The target is the probable molybdenum cofactor guanylyltransferase of Staphylococcus aureus.

Target sequence: MKAIILAGGHSVRFGKPKAFAEVNGETFYSRVIKTLESTNMFNEIIISTNAQLATQFKYPNVVIDDENHNDKGPLAGIYTIMKQHPEEELFFVVSVDTPMITGKAVSTLYQFLVSHLIENHLDVAAFKEDGRFIPTIAFYSPNALGAITKALHSDNYSFKNVYHELSTDYLDVRDVDAPSYWYKNINYQHDLDALIQKL

Starting minibinder sequence: SKKTKKEKKDEKENKEDDPLMKKLIKELIEKLPETDAKEDVKLLRKLDGKKDASQFTKDEVKRFLDILFKAEHLINPSERNRVIFYLMKVFQ

The two are predicted to dock like this:
């Protein structure tokens, strides 16, 4: 299976793009890569980003959005990578905004997905928090590509527009045996300050 | 009819995946402590005695998957994932 790290975005936080923000001297994208590598589950780990950021990563496997879907958000990144790998059977998607993701979270969601595939087909297995799904910590089957493509040809590039056409199920973030902050989005300095107090 | 690139890849992987599954079963039988995992080892020996995964029941597959995840530290994760995909193809 392959992993996709969503690192596209023009927002400057912490005096730099979010992908290059740091916790304890390590960039968010480097932390996520190391966590995914530690699982030994992925034959390839790919950074999805934009042309403006692509050359700033100290990592060789960087993909920019398909030219036909520029500025269409994270769905364009997922689409581009899924199209490049038509033989691949499963994709794990994670945002650079969740730098504290754990290998345990990845393996727990994978086990959840696999348990469904014996009884029923599942196109997406994602985490949820308080009934809100988190499409940027999720496993995607290639069967999702059709719905993603349809959304990219519409005026609605939201994950909600994709998921309503798919067989989806969700694991609560609290069902993972990991620190309570593992899934927290770090978007602002106060988020980072709160995280550091808990480390 | 012509086989697609995906169909050719799946056929090649299936020929390699059943021997890989049998390898992992034997590794788990060897590495699991019989005193603490007696029922798991008993199941693994039963599965090792079958011709291939098509002879597994759904309950046997569910129990085998549970062992693969509980004992993930004893086996190569890439090989585990390969076997999981093989089982999913057999039971789809």
């Amino acid at each position: 299976m392959k992993a996709i790290i969503l690192a596209g975005g023009h927002s400057v936080r912490f005096g730099k793009p979010k992908a290059f923000a740091e916790v304890n001297g390590e960039t968010f994208y480097s932390r996520v890569i190391k966590t995914l590598e530690s699982t030994n589950m992925f034959n390839e780990i790919i950074i999805s980003t934009n042309a403006q950021l692509a050359t700033q990563f100290k990592y060789p496997n960087v993909v920019i959005d398909d030219e036909n879907h520029n500025d269409k958000g994270p769905l364009a990144g997922i689409y581009t990578i899924m199209k490049q790998h038509p033989e691949e059977e499963l994709f794990f998607v994670v945002s650079v905004d969740t730098p504290m993701i754990t290998g345990k979270a990845v393996s727990t969601l994978y086990q959840f997905l696999v348990s469904h595939l014996i009884e029923n087909h599942l196109d997406v297995a994602a985490f949820k928090e308080d009934g809100r799904f988190i499409p940027t910590i999720a496993f995607y089957s290639p069967n999702a590509l059709g719905a993603i493509t349809k959304a990219l040809h519409s005026d609605n590039y939201s994950f909600k527009n994709v998921y309503h056409e798919l067989s989806t199920d969700y694991l609560d973030v609290r069902d993972v045996d990991a620190p309570s902050y593992w899934y927290k989005n770090i978007n602002y300095q106060h988020d980072l300050d709160a995280l550091i107090q808990k480390l | 009819s012509k086989k697609t690139k995906k169909e050719k890849k799946d056929e090649k992987e299936n020929k390699e995946d059943d021997p890989l599954m049998k390898k992992l079963i034997k590794e788990l039988i060897e590495k699991l402590p019989e005193t603490d995992a007696k029922e798991d080892v008993k199941l693994l020996r039963k599965l090792d005695g079958k011709k291939d995964a098509s002879q597994f029941t759904k309950d046997e597959v569910k129990r085998f998957l549970d062992i693969l995840f509980k004992a993930e530290h004893l086996i190569n994760p890439s090989e585990r994932n390969r076997v999981i995909f093989y089982l999913m193809k057999v039971f789809q």

Every structure and binding outcome here is a computed prediction, not a measurement.

Q: Binder Glu13 in helix 1 lies near the like-charged target Glu89, Lys62 in helix 3 forms a salt bridge with target Glu119, and Lys89 in helix 4 pairs with target Glu89. What do p.Glu13Lys, p.Lys62Arg and p.Lys89Arg do together?

A: The modelled interaction gets much stronger, and all three carry forward. Lys13 bridges to target Glu89 and hydrogen-bonds to the backbone of target Glu87. Arg62 trades its salt bridge for packing against target Ile118, Arg89 keeps its pairing, and binder Asn81 gains a hydrogen bond to target Tyr110. Turning repulsion into attraction plausibly helps, though the trial isolates no single replacement.

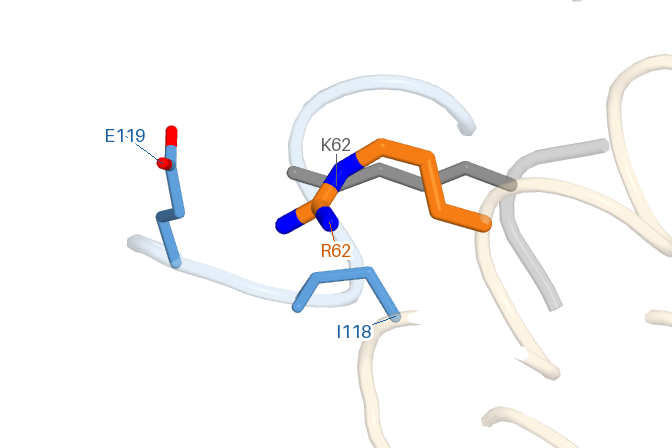
The p.Lys62Arg site, with the old side chain in gray, the new one in orange, and target Ile118 and Glu119 in blue. Each close-up shows one of several predicted models, with close polar atoms joined by dashes; the description keeps to bonds found in a majority of the models.

Q: Binder Arg80 in helix 4 only grazes target Met41 and Tyr110. How does p.Arg80Leu compare with the best design so far?

A: The prediction is about the same, so Arg80 stays. Leucine finds no lasting contact, suggesting that this position contributes little.

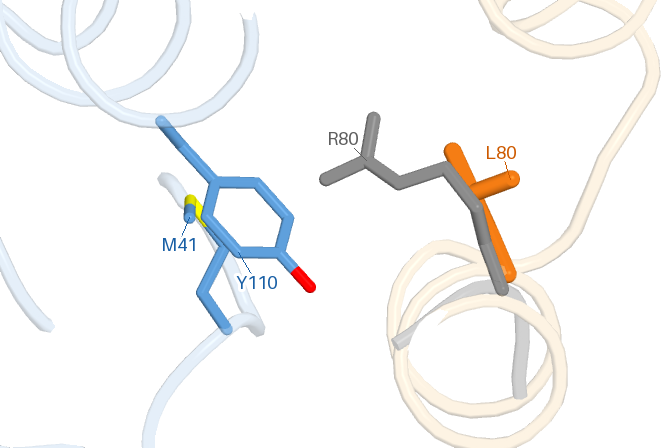
The p.Arg80Leu site beside target Met41 and Tyr110.

Q: Binder Ser78 in helix 4 shares a backbone-to-backbone hydrogen bond with target Asn40. What follows from p.Ser78Gly?

A: The calculation is essentially indifferent, and glycine is not adopted. It merely brushes target Asn40, so that hydrogen bond appears dispensable.

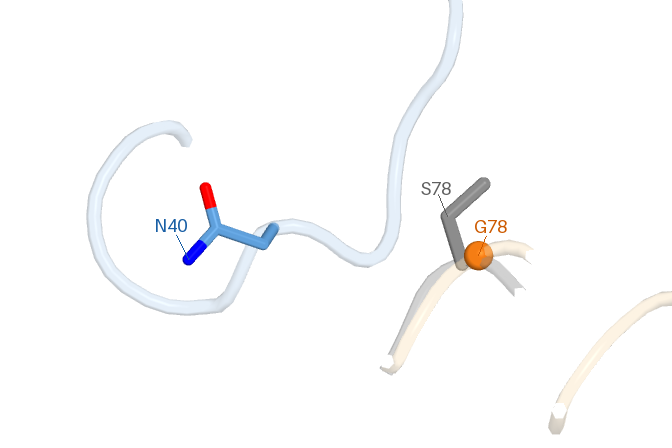
The p.Ser78Gly site beside target Asn40.

Q: Binder Lys58 in helix 3 rests on target Ile118. In helix 4, Asn81 touches target Met1 and hydrogen-bonds to Tyr110, while binder Ile84 lies against target Tyr110 and Val114. What happens with p.Lys58Phe, p.Asn81Ala and p.Ile84Tyr?

A: The set is strongly disfavored by the calculation and is dropped. The binder cannot be placed reliably, so its new contacts are unknown. Alanine cannot make the side-chain hydrogen bond, and tyrosine may crowd the space isoleucine fills, but the effects cannot be separated.

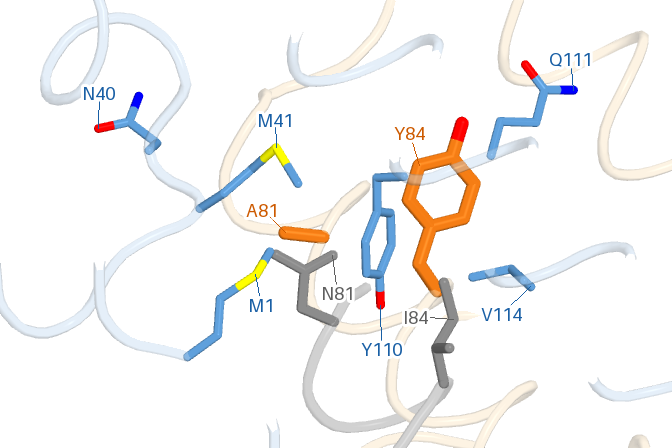
The p.Asn81Ala and p.Ile84Tyr sites with target Met1, Met41, Tyr110 and Val114.

Q: Binder Asn81 sits against target Met1 and Tyr110, hydrogen-bonding to the latter. What does p.Asn81Arg do?

A: The modelled interaction gets weaker, so asparagine remains. Arginine still reaches target Met1 but loses both packing and hydrogen bonding with Tyr110. Its polar end probably extends too far to stand in for the short amide.

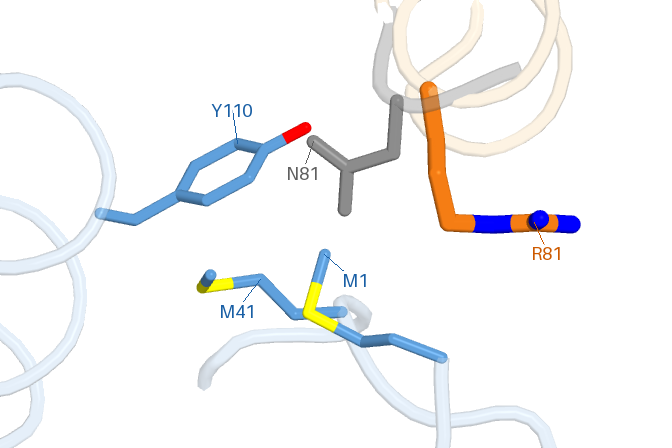
The p.Asn81Arg site with target Met1, Met41 and Tyr110.

Q: Binder Ser78 meets target Asn40 through its backbone. How does p.Ser78Met fare?

A: It is computed to be favorable and joins the best design so far. Methionine gives up the backbone hydrogen bond and settles against target Met41 and Asn43. Its long, flexible side chain likely covers loop surface that serine and glycine cannot reach.

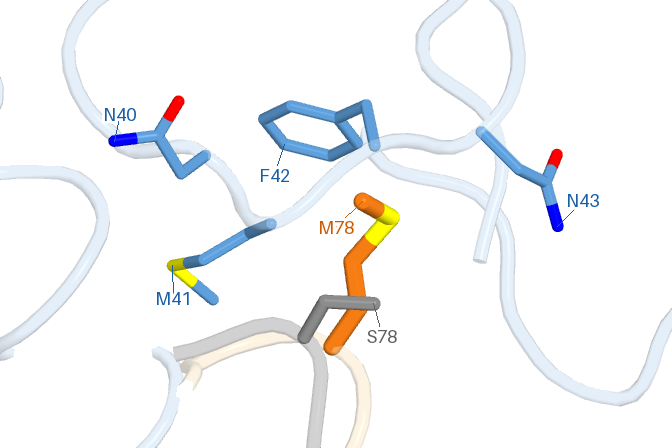
The p.Ser78Met site with target Asn40, Met41, Phe42 and Asn43.

Q: Binder Phe69 in helix 3 spans Tyr110, Gln111 and Val114 on a target helix. What is the effect of p.Phe69Ile?

A: The calculation disfavors it, and phenylalanine stays. Isoleucine retains target Tyr110 and Gln111 but misses Val114. Being hydrophobic seems insufficient here without the breadth of the ring.

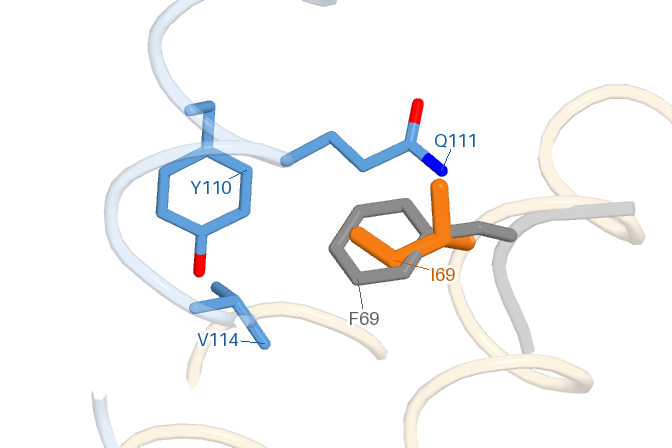
The p.Phe69Ile site with target Tyr110, Gln111 and Val114.

Q: What if the same binder ring, lying across target Tyr110, Gln111 and Val114, becomes an amide through p.Phe69Gln?

A: The modelled interaction gets much weaker, and the replacement is discarded. Glutamine touches and hydrogen-bonds to target Gln111 but leaves Tyr110 and Val114, and binder Leu65 also loses target Val114. The new polar bond apparently cannot repay the lost nonpolar packing.

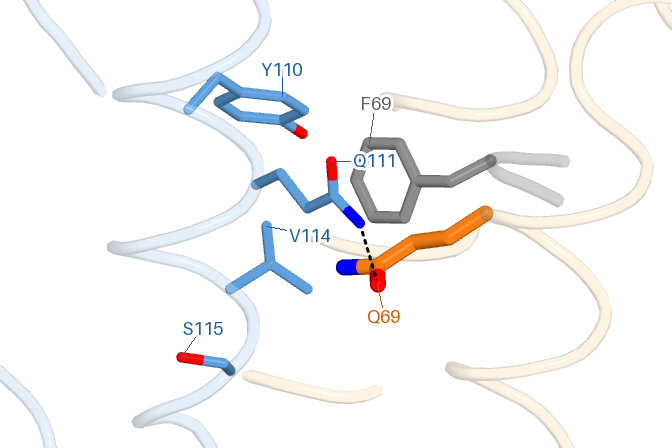
The p.Phe69Gln site with target Tyr110, Gln111, Val114 and Ser115.

Q: Binder Ile75, in a loop, has no stable target partner. In helix 4, Pro77 touches target Asn40, and binder Phe85 covers target Met1, Glu89 and Leu90. What comes of p.Ile75Tyr, p.Pro77Ile and p.Phe85Leu?

A: Together they are computed to be unfavorable, and the set is not kept. Tyr75 remains unengaged and Ile77 adds target Met41, while Leu85 loses target Met1 and Leu90. The missing ring could outweigh the added packing, although this trial cannot assign the blame.

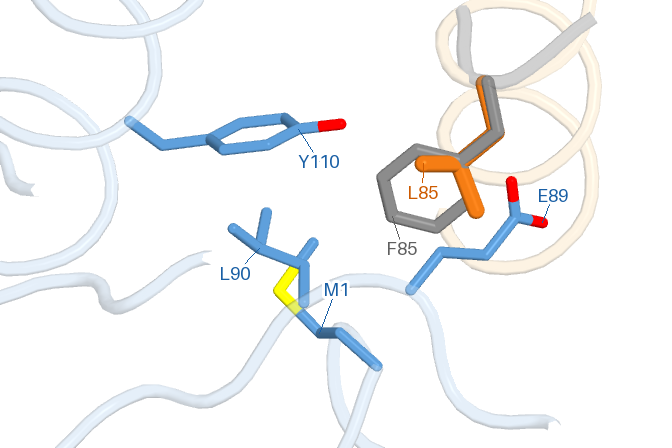
The p.Phe85Leu site with target Met1, Glu89, Leu90 and Tyr110.

Q: Binder Lys13 hydrogen-bonds to the backbone of target Glu87. Binder Phe69 and Ile84 both contact target Tyr110 and Val114, with the ring also meeting Gln111. How do p.Lys13His, p.Phe69Leu and p.Ile84Met fare?

A: They are heavily disfavored by the calculation and left behind. No dependable arrangement of the complex emerges, so contacts cannot explain the result. Reshaping neighboring hydrophobic side chains while largely removing a positive charge may disturb too much at once.

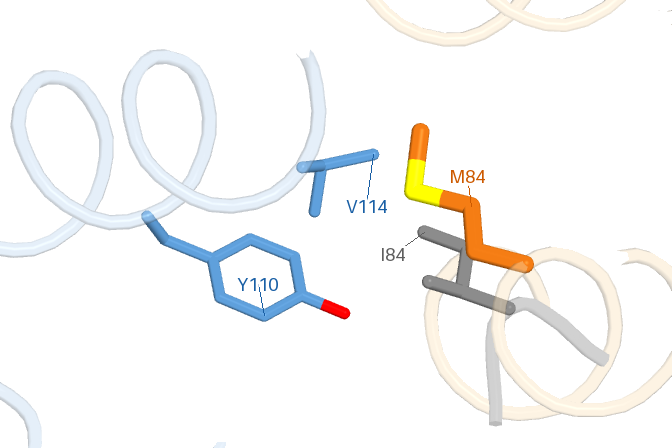
The p.Ile84Met site with target Tyr110 and Val114.

Q: Binder Leu65 in helix 3 nestles against target Val114 and Leu117. What does p.Leu65Tyr bring?

A: A weaker modelled interaction results, so leucine is retained. Tyrosine keeps target Val114 but exchanges Leu117 for Ile118. This aliphatic patch may suit leucine better than a bulky ring with a polar tip.

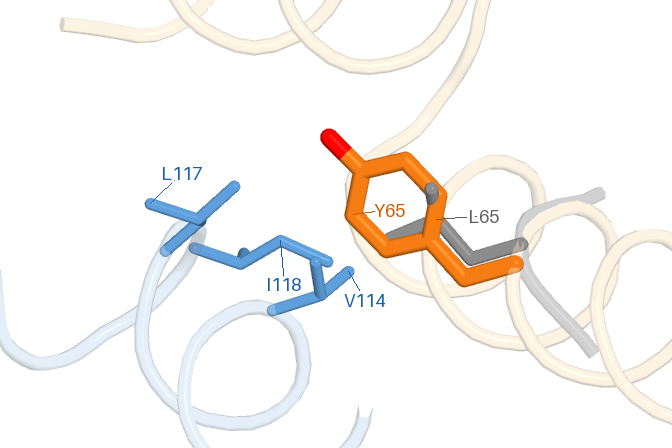
The p.Leu65Tyr site with target Val114, Leu117 and Ile118.

Q: With binder Phe69 covering target Tyr110, Gln111 and Val114, what is predicted for p.Phe69Asn?

A: It is computed to be highly unfavorable and is rejected. Asparagine touches only target Gln111. Both amides cost more than isoleucine does, consistent with a site that prefers a broad nonpolar surface.

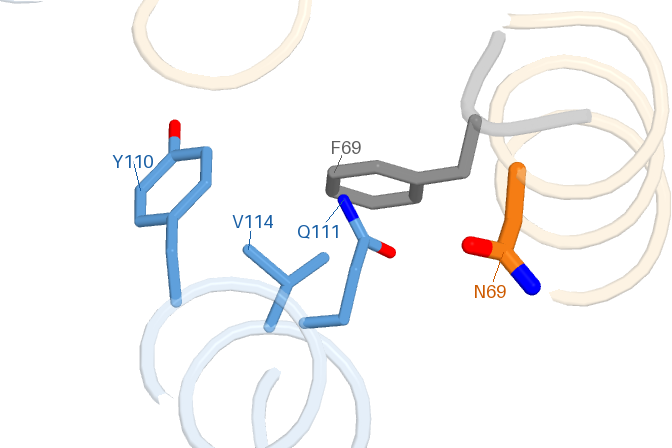
The p.Phe69Asn site with target Tyr110, Gln111 and Val114.

Q: Binder Lys9 in helix 1 forms a salt bridge with target Glu87 and hydrogen-bonds to the backbone of target Pro86. Binder Phe85 contacts target Met1, Glu89 and Leu90, and binder Arg89 pairs with target Glu89. What about p.Lys9Val, p.Phe85Asn and p.Arg89Leu?

A: The modelled interaction becomes far weaker, and none carries forward. Val9 has no persistent contact, Asn85 and Leu89 only skim the target, and binder Lys13 loses its hydrogen bond. Lost charge pairing and lost aromatic packing may both contribute.

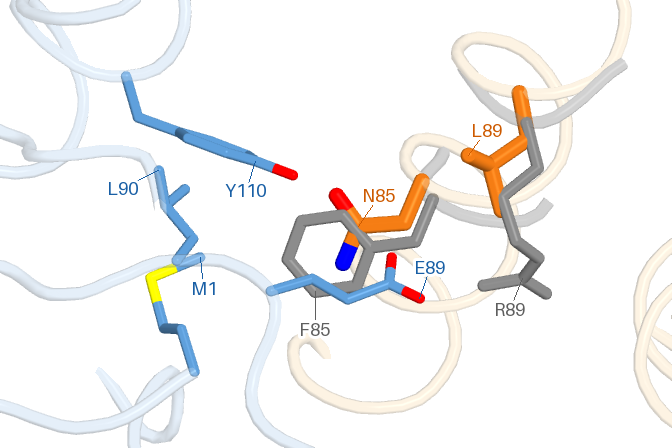
The p.Phe85Asn and p.Arg89Leu sites with target Met1, Glu89, Leu90 and Tyr110.

Q: Binder Val61 in helix 3 leans on target Ile118. Where does p.Val61Ile lead?

A: The computed outcome is roughly level, and valine stays. Isoleucine meets the same target residue, so its extra carbon seems to add little.

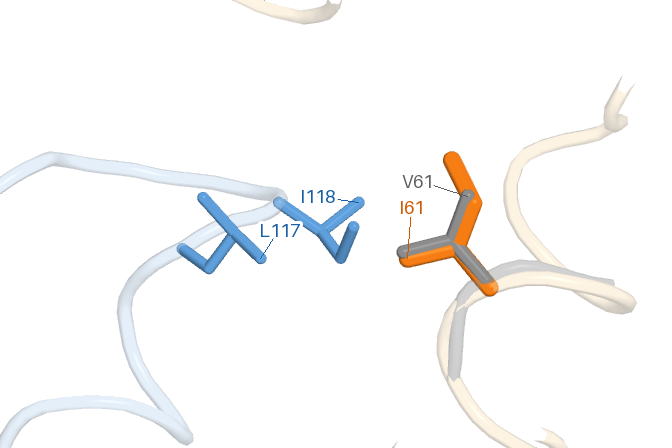
The p.Val61Ile site with target Leu117 and Ile118.

Q: Binder Asn81 contacts target Met1 and Tyr110, with a hydrogen bond to the tyrosine. How does p.Asn81Phe compare?

A: The calculation strongly disfavors it, leaving asparagine in place. Phenylalanine touches target Met1, Met41 and Tyr110 but cannot supply the hydrogen bond. Wider contact apparently does not compensate, and the rigid ring may also fit poorly.

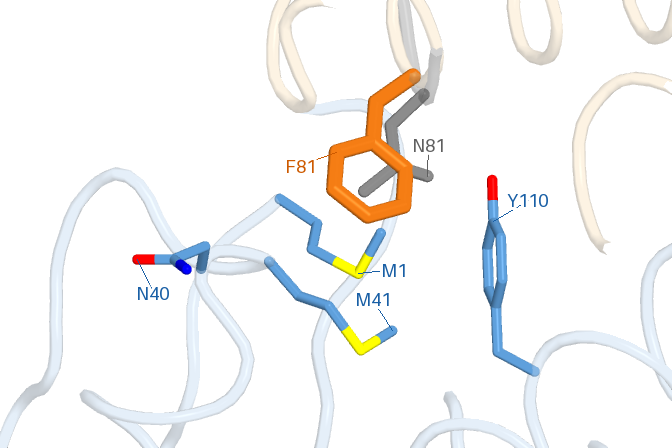
The p.Asn81Phe site with target Met1, Asn40, Met41 and Tyr110.

Q: Binder Pro77 rests against target Asn40. What does p.Pro77Ile do on its own?

A: It is favored by the calculation and enters the best design so far. Isoleucine keeps target Asn40 and adds Met41, probably burying more nonpolar surface. This suggests that the earlier setback involving it came from p.Ile75Tyr, p.Phe85Leu or the combination.

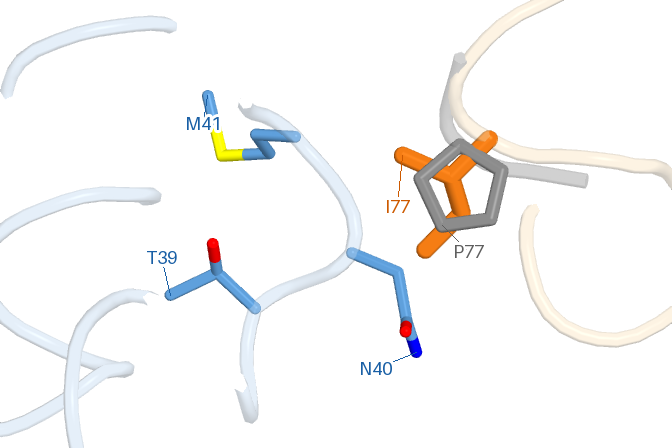
The p.Pro77Ile site with target Thr39, Asn40 and Met41.

Q: Binder Lys58 touches target Ile118, binder Ile77 meets target Asn40 and Met41, and binder Met78 now lies on target Phe42 and Asn43. What follows from p.Lys58Asn, p.Ile77Ala and p.Met78Val?

A: The modelled interaction weakens, so the set is dropped. Asn58 still reaches target Ile118, but Ala77 and Val78 make only glancing contact around target Asn40. Their shorter reach is a likely cause, though neither is tested alone.

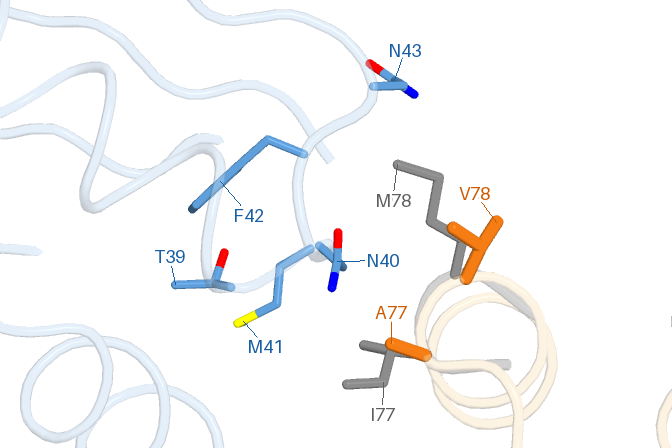
The p.Ile77Ala and p.Met78Val sites with target Thr39 through Asn43.

Q: Binder Phe91 in helix 4 hydrogen-bonds through its backbone to target His121. What is the effect of p.Phe91Tyr?

A: The prediction hardly moves, and phenylalanine remains. Tyrosine preserves the bond, as expected for a backbone interaction, and adds contact with target Ile118 without evident benefit.

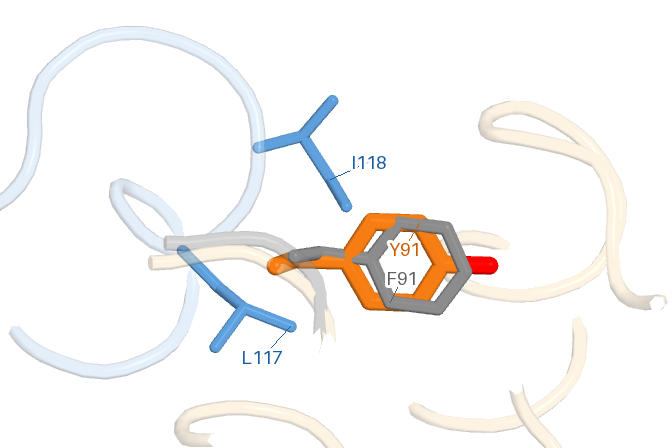
The p.Phe91Tyr site with target Leu117 and Ile118.

Q: Binder Asn81 still touches target Met1 and hydrogen-bonds to Tyr110. How does p.Asn81Met fare?

A: It is computed to be unfavorable and is not adopted. Methionine contacts target Met1, Met41 and Tyr110 but, like arginine and phenylalanine, loses the hydrogen bond, which is the likely shared cost. Flexibility may explain why it suffers less than phenylalanine.

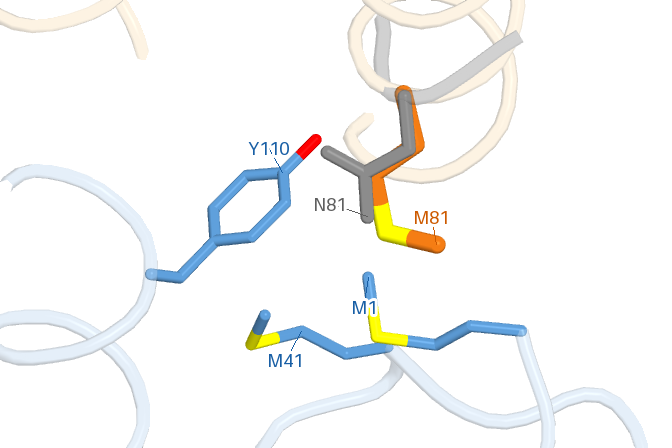
The p.Asn81Met site with target Met1, Met41 and Tyr110.

The best design overall carries p.Glu13Lys, p.Lys62Arg, p.Pro77Ile, p.Ser78Met and p.Lys89Arg. Its interface is confidently predicted, and its modelled interaction is much stronger than that of the start.

Final sequence: SKKTKKEKKDEKKNKEDDPLMKKLIKELIEKLPETDAKEDVKLLRKLDGKKDASQFTKDEVRRFLDILFKAEHLINIMERNRVIFYLMRVFQ

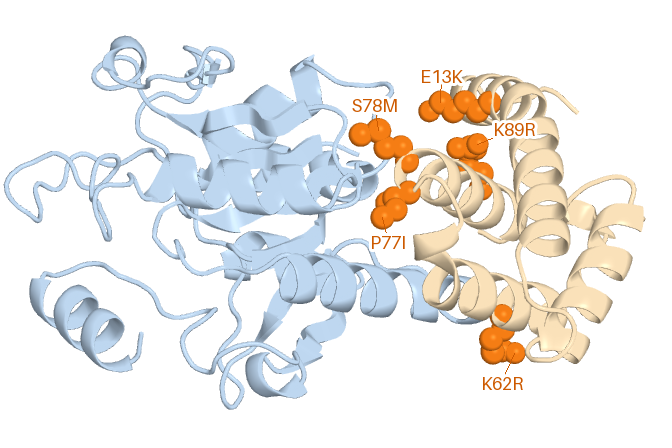
The whole final complex, with the target in pale blue, the binder in pale orange, and side chains that differ from the start as orange spheres.

The predictions favor a binder that lays a hydrophobic face against the target helix bearing Tyr110, Val114, Leu117 and Ile118. Binder Phe69 and Leu65 have the clearest support, with Val61, Ile84 and Met88 completing that face. Beside it, they favor the small, polar binder Asn81 hydrogen-bonded to target Tyr110, and sizeable nonpolar side chains, Ile77 and Met78, against the target loop from Asn40 to Asn43. On the less certain evidence of combined replacements, they also favor binder Phe85 over target Met1 and Leu90, and positive charges at binder positions 9, 13 and 89 near target Glu87 and Glu89.

The calculations argue against smaller or polar side chains at binder position 69, tyrosine at 65, and larger residues that sacrifice the hydrogen bond at 81. Shortening Ile77 and Met78 or placing negative charge near target Glu89 also looks unfavorable, while the replacements tried at binder positions 61, 80 and 91 make little predicted difference.